# Swapping side chains on a minibinder for a Pseudomonas immunity protein

The target was a MafI family immunity protein from an unclassified Pseudomonas, possibly just one domain of it.

Target sequence: MHHRNKDLRADFIEVLDEVSTLMSMAYEQLGPVPEDHALAQAGLENGREAVLDYVDHNEASLAFEHLLYMIDEPPLVISKKCRVVLARIATTLEMPFNE

Its site included a helical face running from E18 to Q29, a loop from P75 to S79, and the following helix bearing K80, K81 and R83. The binder, a 94-residue miniprotein, met this surface with its first and third helices.

Starting design: NLVLSPEEAAEERERLREEVGKMLPNIEEAYAEARDYADHHPSSPEAREVLARIDSLYARLKEAYDAENFAEAAKLILDLQRAFVKYRRIVEAQ

In silico complex, binder last:
Amino acid sequence: MHHRNKDLRADFIEVLDEVSTLMSMAYEQLGPVPEDHALAQAGLENGREAVLDYVDHNEASLAFEHLLYMIDEPPLVISKKCRVVLARIATTLEMPFNE
Amino acid sequence: NLVLSPEEAAEERERLREEVGKMLPNIEEAYAEARDYADHHPSSPEAREVLARIDSLYARLKEAYDAENFAEAAKLILDLQRAFVKYRRIVEAQ
Repeated sequence: MHHRNKDLRADFIEVLDEVSTLMSMAYEQLGPVPEDHALAQAGLENGREAVLDYVDHNEASLAFEHLLYMIDEPPLVISKKCRVVLARIATTLEMPFNE
Repeated sequence: NLVLSPEEAAEERERLREEVGKMLPNIEEAYAEARDYADHHPSSPEAREVLARIDSLYARLKEAYDAENFAEAAKLILDLQRAFVKYRRIVEAQ
């Protein structure tokens, strides 16, 4: 089995598509974000772009950490499919992942 | 300072329809997982209370979706997200 950066990037996109949809729904429902709300934290609203920028600059470990941050801080419940993909990313990067 | 135009409101409704449709299978999966966990493990009174709220929210989500009330469905998906998180935190603390 051959692992490539484009396979890794596709895995990040698959998780980001679900995460970004949930984030978009939450921001739309909330409207103006109170300063003490979890969604006011830096790196959440622009998180998709930040994660892909890390991937595209060969910083996949930072991309993974940022993606986990986006999932944990709201927090979000993501699908089993996305949890499997996250585990695959973690294996590829030799990083820990605990569901 | 202007309110949403009819065109802007229609665009928002279509986006909500798409988002709800994308997320609904994920909510159904999370619900099935929560029910399955509850069927195989003892539940504290707090866990049972949150699960009962999850049951109610899920029933309301299916009703809203069947009625094509996508704005209500989107709100219910977010309510379910918060309830699922609470449920998982309660059961993981045991």

Every structure and binding effect described here is a computational prediction, not a measurement. Each round tested a script-chosen swap on the best design so far.

## Round 1: E33Q

Binder E33, on helix 1, formed a salt bridge with target R83. The glutamine mutant was classed as strongly reducing predicted affinity, and had no reliable pose. Glutamine is similar in shape but neutral, which suggests the charge mattered.

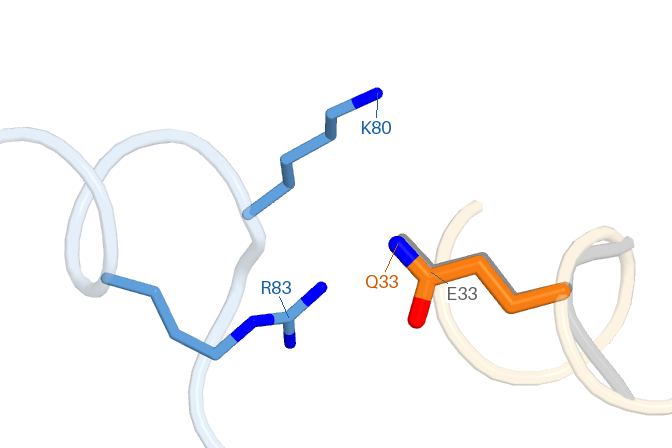
E33Q laid onto the earlier design's pose near target K80 and R83, with the old side chain gray, the new one orange and target residues blue. Dashes in these pictures mark polar contacts in a single prediction; a bond that most other predictions lack is treated as absent in the text.

## Round 2: L78H

Binder L78, on helix 3, rested against target M25, A26 and Q29. For predicted binding, L78H was very harmful. The complex could not be placed confidently, perhaps because a polar ring suited this largely greasy patch poorly.

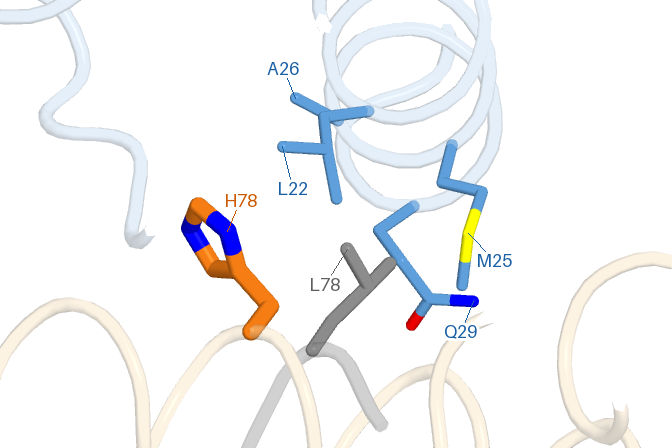
L78H with target L22, M25, A26 and Q29.

## Round 3: E29I

On helix 1, binder E29 lay against target K80 and hydrogen-bonded to its backbone. Computed affinity after E29I fell far below the starting design's, leaving the pose uncertain. Isoleucine's side chain cannot hydrogen-bond, and it probably also gave up a useful negative charge near the lysine.

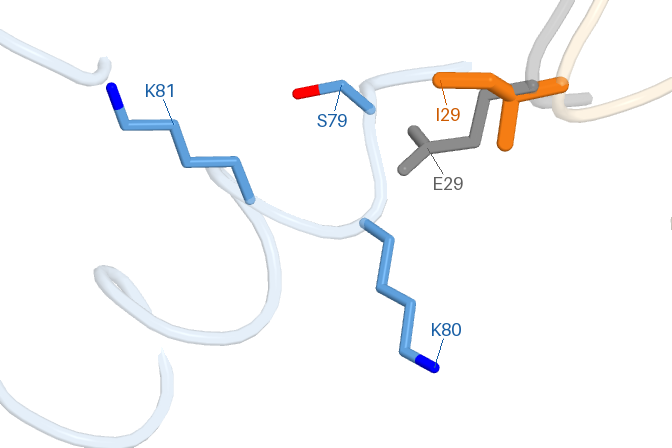
E29I with target S79, K80 and K81.

## Round 4: K22R

Binder K22, on helix 1, touched and hydrogen-bonded to target T21. The arginine mutant came out as strongly affinity-reducing in the prediction. No dependable pose emerged. The charge was unchanged, so arginine's bulkier tip may have been the problem.

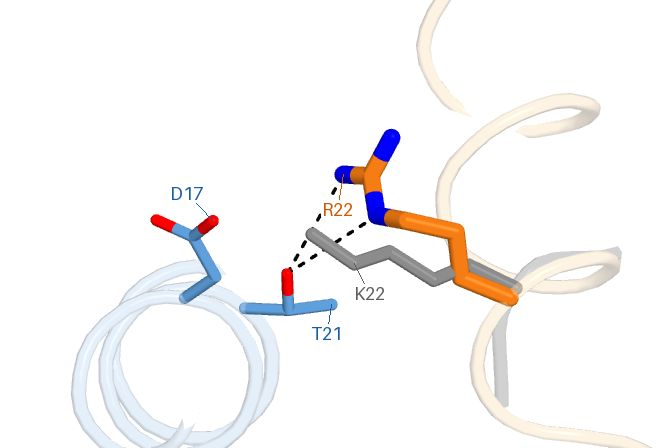
K22R with target D17 and T21.

## Round 5: E33M

This swap returned to binder E33, the partner of target R83. For modelled binding, methionine did considerable harm and left no trustworthy pose. Like glutamine, it offered length without a charge to pair with arginine.

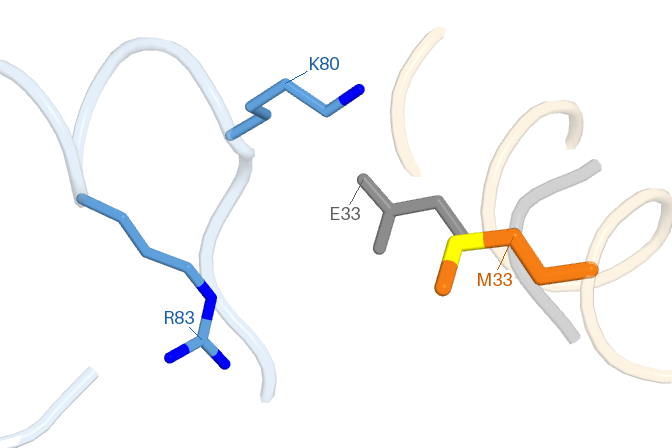
E33M with target K80 and R83.

## Round 6: I77M

Binder I77, on helix 3, leaned on target M25. Predicted affinity declined steeply with I77M, and the binder's placement became unclear. Both residues are hydrophobic, so isoleucine's compact, branched shape may have counted.

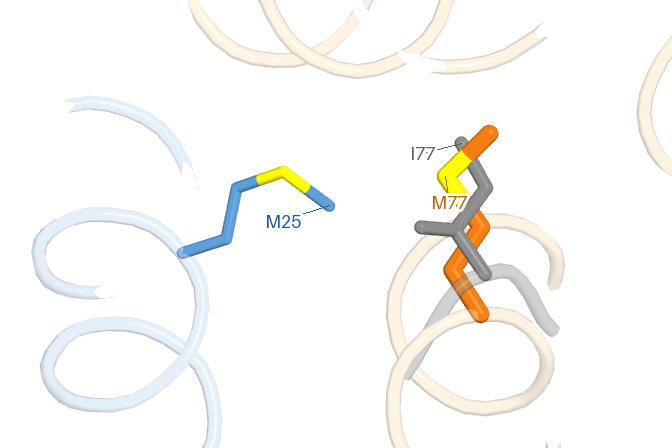
I77M with target M25.

## Round 7: F84R

Farther along helix 3, binder F84 covered target V77. The mutant was classed as a large loss in computed affinity, without a convincing pose. Arginine likely made a poor cover for valine, and added positive charge near a target region already carrying plenty.

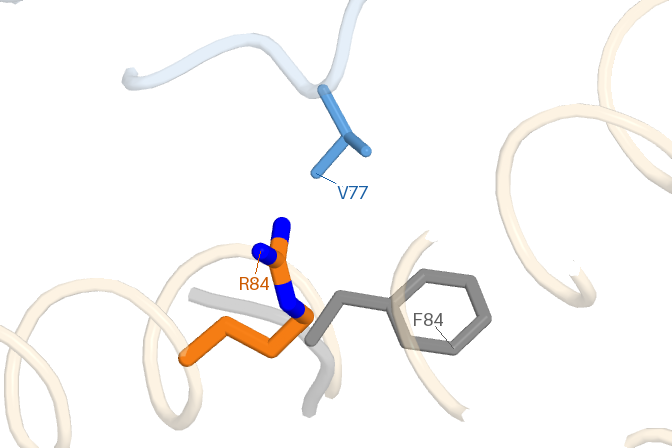
F84R with target V77.

## Round 8: K75E

Binder K75, on helix 3, lay against target Q29. For predicted binding, K75E was harmful, though less so than the preceding swaps. The pose was unresolved; one possibility is that the new negative charge was repelled by target E28.

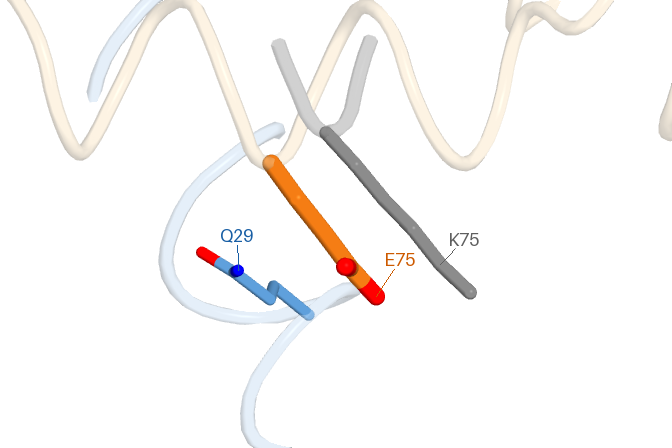
K75E with target Q29.

## Round 9: L78A

Here alanine replaced the binder leucine that spanned target M25, A26 and Q29. Expected affinity dropped far below the best design so far, again with no firm pose. Together with L78H, this suggested the position needed a side chain both sizeable and nonpolar.

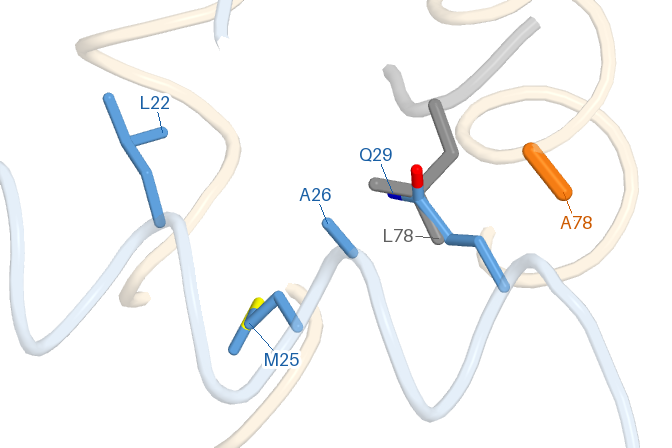
L78A with target L22, M25, A26 and Q29.

## Round 10: E12Q

Binder E12, on helix 1, had no lasting contact with the target. The glutamine mutant was classed as strongly enhancing predicted affinity and became the best design so far. Q12 made no lasting contact either, and binder K22 lost its hydrogen bond to target T21. The contacts did not explain the gain.

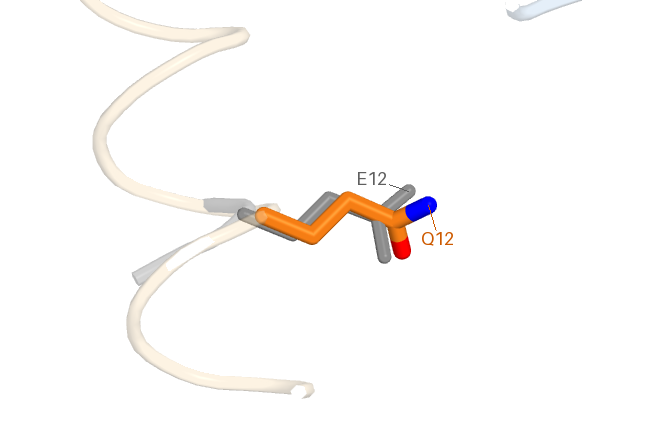
E12Q, with no target residue close enough to draw.

## Round 11: K22T

With E12Q carried forward, binder K22 still rested on target T21. For computed binding, K22T was very harmful. The shorter threonine only grazed T21. Since arginine had also fared badly, lysine's combination of reach and slimness may have suited this spot.

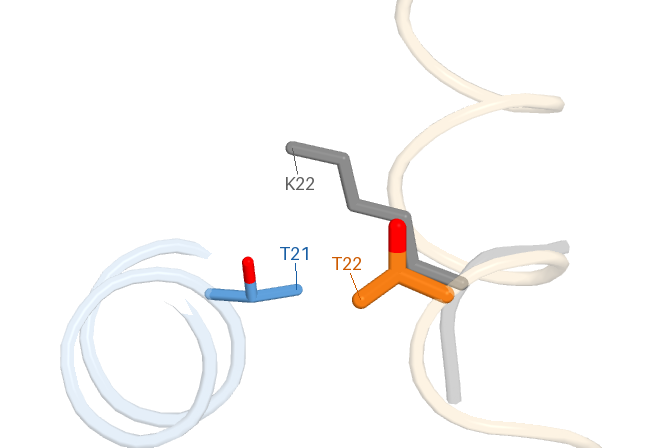
K22T with target T21.

## Round 12: A74L

Binder A74, on helix 3, just brushed target M25 and Q29. Predicted affinity with leucine fell well short of the best design so far. L74 only skimmed target Q29, and the pose shifted. Binder M23 gained contact with target M25, and binder N26 packed against target V77 and hydrogen-bonded to its backbone. Meanwhile, binder E19 lost target T21 and S24, and binder M23 lost target E18. The nonpolar bulk seemingly displaced the binder instead of settling in.

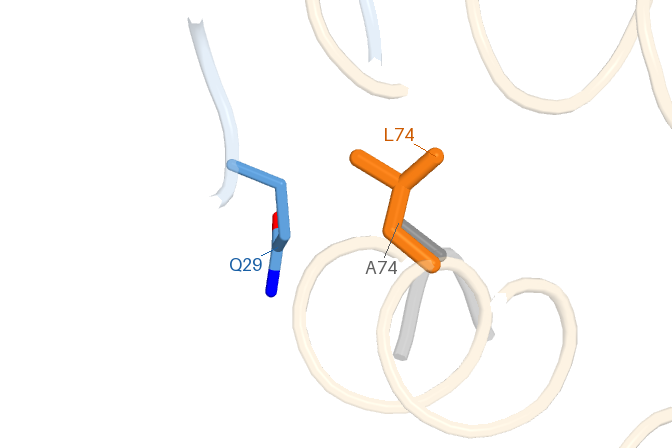
A74L near target Q29, with the old binder laid onto the new pose.

## Round 13: A30I

Binder A30, on helix 1, made no persistent target contact. The isoleucine mutant was classed as a large gain in modelled affinity, and joined E12Q in the best design so far.

I30 packed against target V77, I78 and S79, probably filling space that alanine could not reach along this hydrophobic loop. Binder N26, E29 and F84 also picked up packing against target E18, K80 and V77, respectively, although E29 lost its hydrogen bond to the K80 backbone.

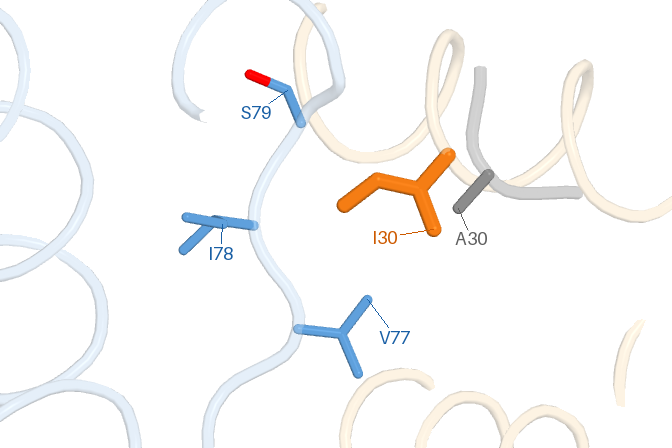
A30I with target V77, I78 and S79.

## Round 14: A74N

In the design carrying E12Q+A30I, binder A74 made only glancing contact with target M25. For predicted binding, A74N was essentially inconsequential, and it was not kept. N74 packed against target M25 and hydrogen-bonded to its backbone and to target Q29. Polar partners may explain why asparagine was tolerated where leucine was not, while the cost of shedding water may have cancelled any benefit.

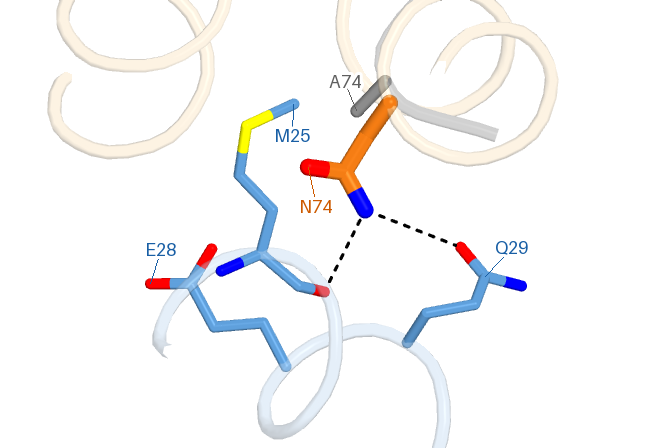
A74N with target M25, E28 and Q29.

## Round 15: E33L

Binder E33 still held its salt bridge to target R83. Computed affinity declined sharply with leucine. L33 merely brushed target K80, and the bridge was gone. Binder R88 no longer sat near the like-charged target R83, but that evidently did not compensate. Every neutral replacement here pointed to the value of the negative charge.

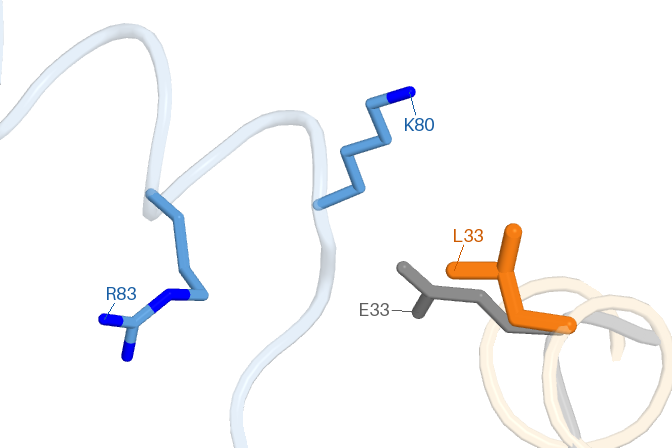
E33L with target K80 and R83.

## Round 16: E19S

Binder E19, on helix 1, touched target T21 and M25, hydrogen-bonded to S24 and sat near the like-charged E28. The serine mutant was classed as roughly neutral for predicted affinity and was not retained. S19 kept only the contact with target M25. Relief from repulsion may have balanced the lost interactions.

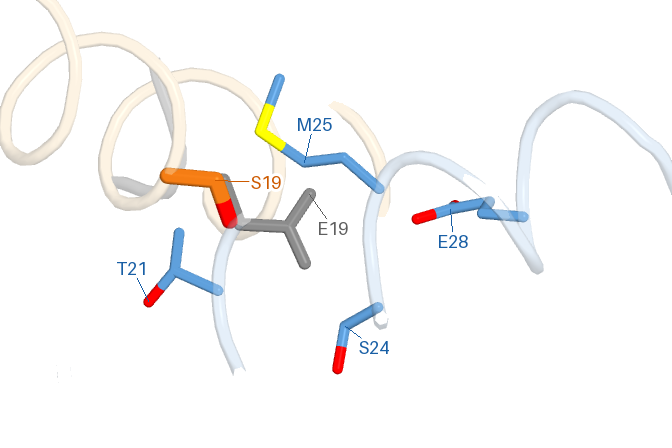
E19S with target T21, S24, M25 and E28.

## Round 17: Q81I

On helix 3, binder Q81 packed against target L22 and V77 and hydrogen-bonded to the V77 backbone. For expected binding, Q81I was very harmful. I81 touched target L22, L76 and V77, and binder V85 also reached target L76, while binder N26 lost target S79. The extra hydrophobic contact apparently could not replace glutamine's hydrogen bond to the loop.

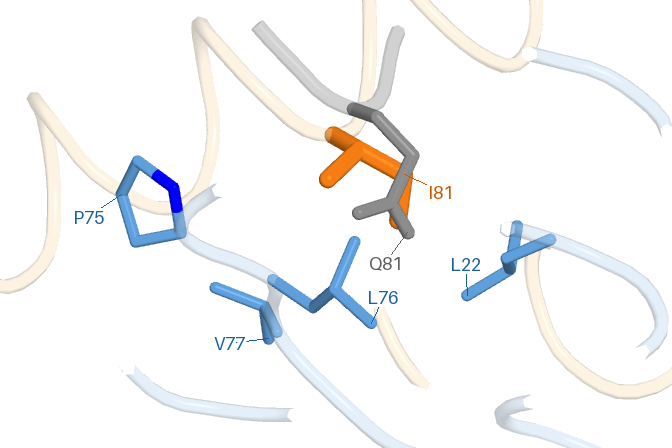
Q81I with target L22, P75, L76 and V77.

## Round 18: P25Y

Binder P25, in helix 1, had no stable target contact. With tyrosine, predicted affinity fell far below the best design so far. Y25 made no stable contact either, and binder R88 lost its proximity to target R83. These contacts left the drop unexplained, though proline may have helped set the helix's shape.

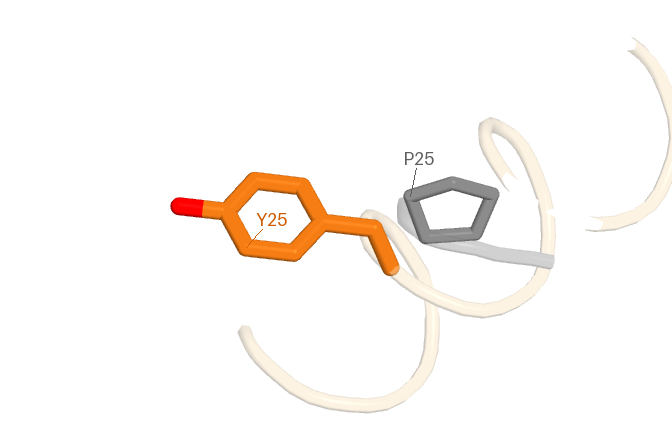
P25Y, with no target residue close enough to draw.

## The final design

The best design overall carried E12Q+A30I. It was predicted to bind far better than the start, with a confidently modelled interface.

Final design: NLVLSPEEAAEQRERLREEVGKMLPNIEEIYAEARDYADHHPSSPEAREVLARIDSLYARLKEAYDAENFAEAAKLILDLQRAFVKYRRIVEAQ

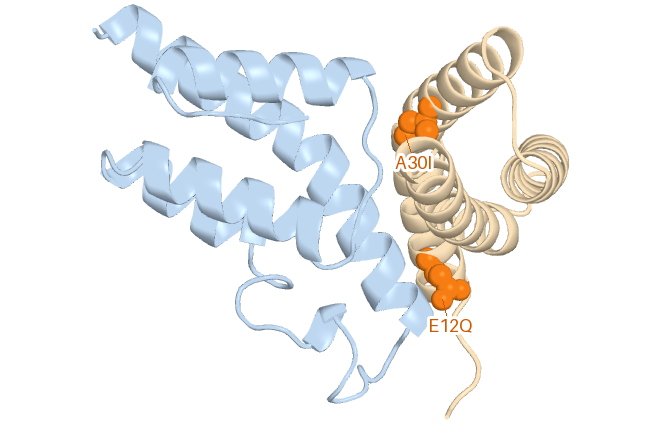
The final complex, with the target pale blue, the binder pale orange and the side chains changed from the start as orange spheres.

## What this target wants from a binder

The predictions favored hydrophobic side chains of the right shape on two patches. Binder I77 and L78 covered the helical face around target M25, while binder I30 and F84 met the loop around target V77. Binder M23 and V85 added packing, though neither was varied.

Around those patches, the predictions favored specific polar partners: glutamate at binder position 33 for target R83, glutamate at 29 beside target K80, and glutamine at 81 for the target V77 backbone. Binder R15 paired with target E28, and binder N26 with target E18, both untested. Lysine was preferred at binder positions 22 and 75, and Q12 and P25 were favored for reasons the contacts did not reveal.

Binder position 19 tolerated serine, and 74 tolerated asparagine but not leucine. The predictions argued against neutralizing binder E33, shrinking L78, making the hydrophobic contacts polar, or trading Q81's hydrogen bond for more grease.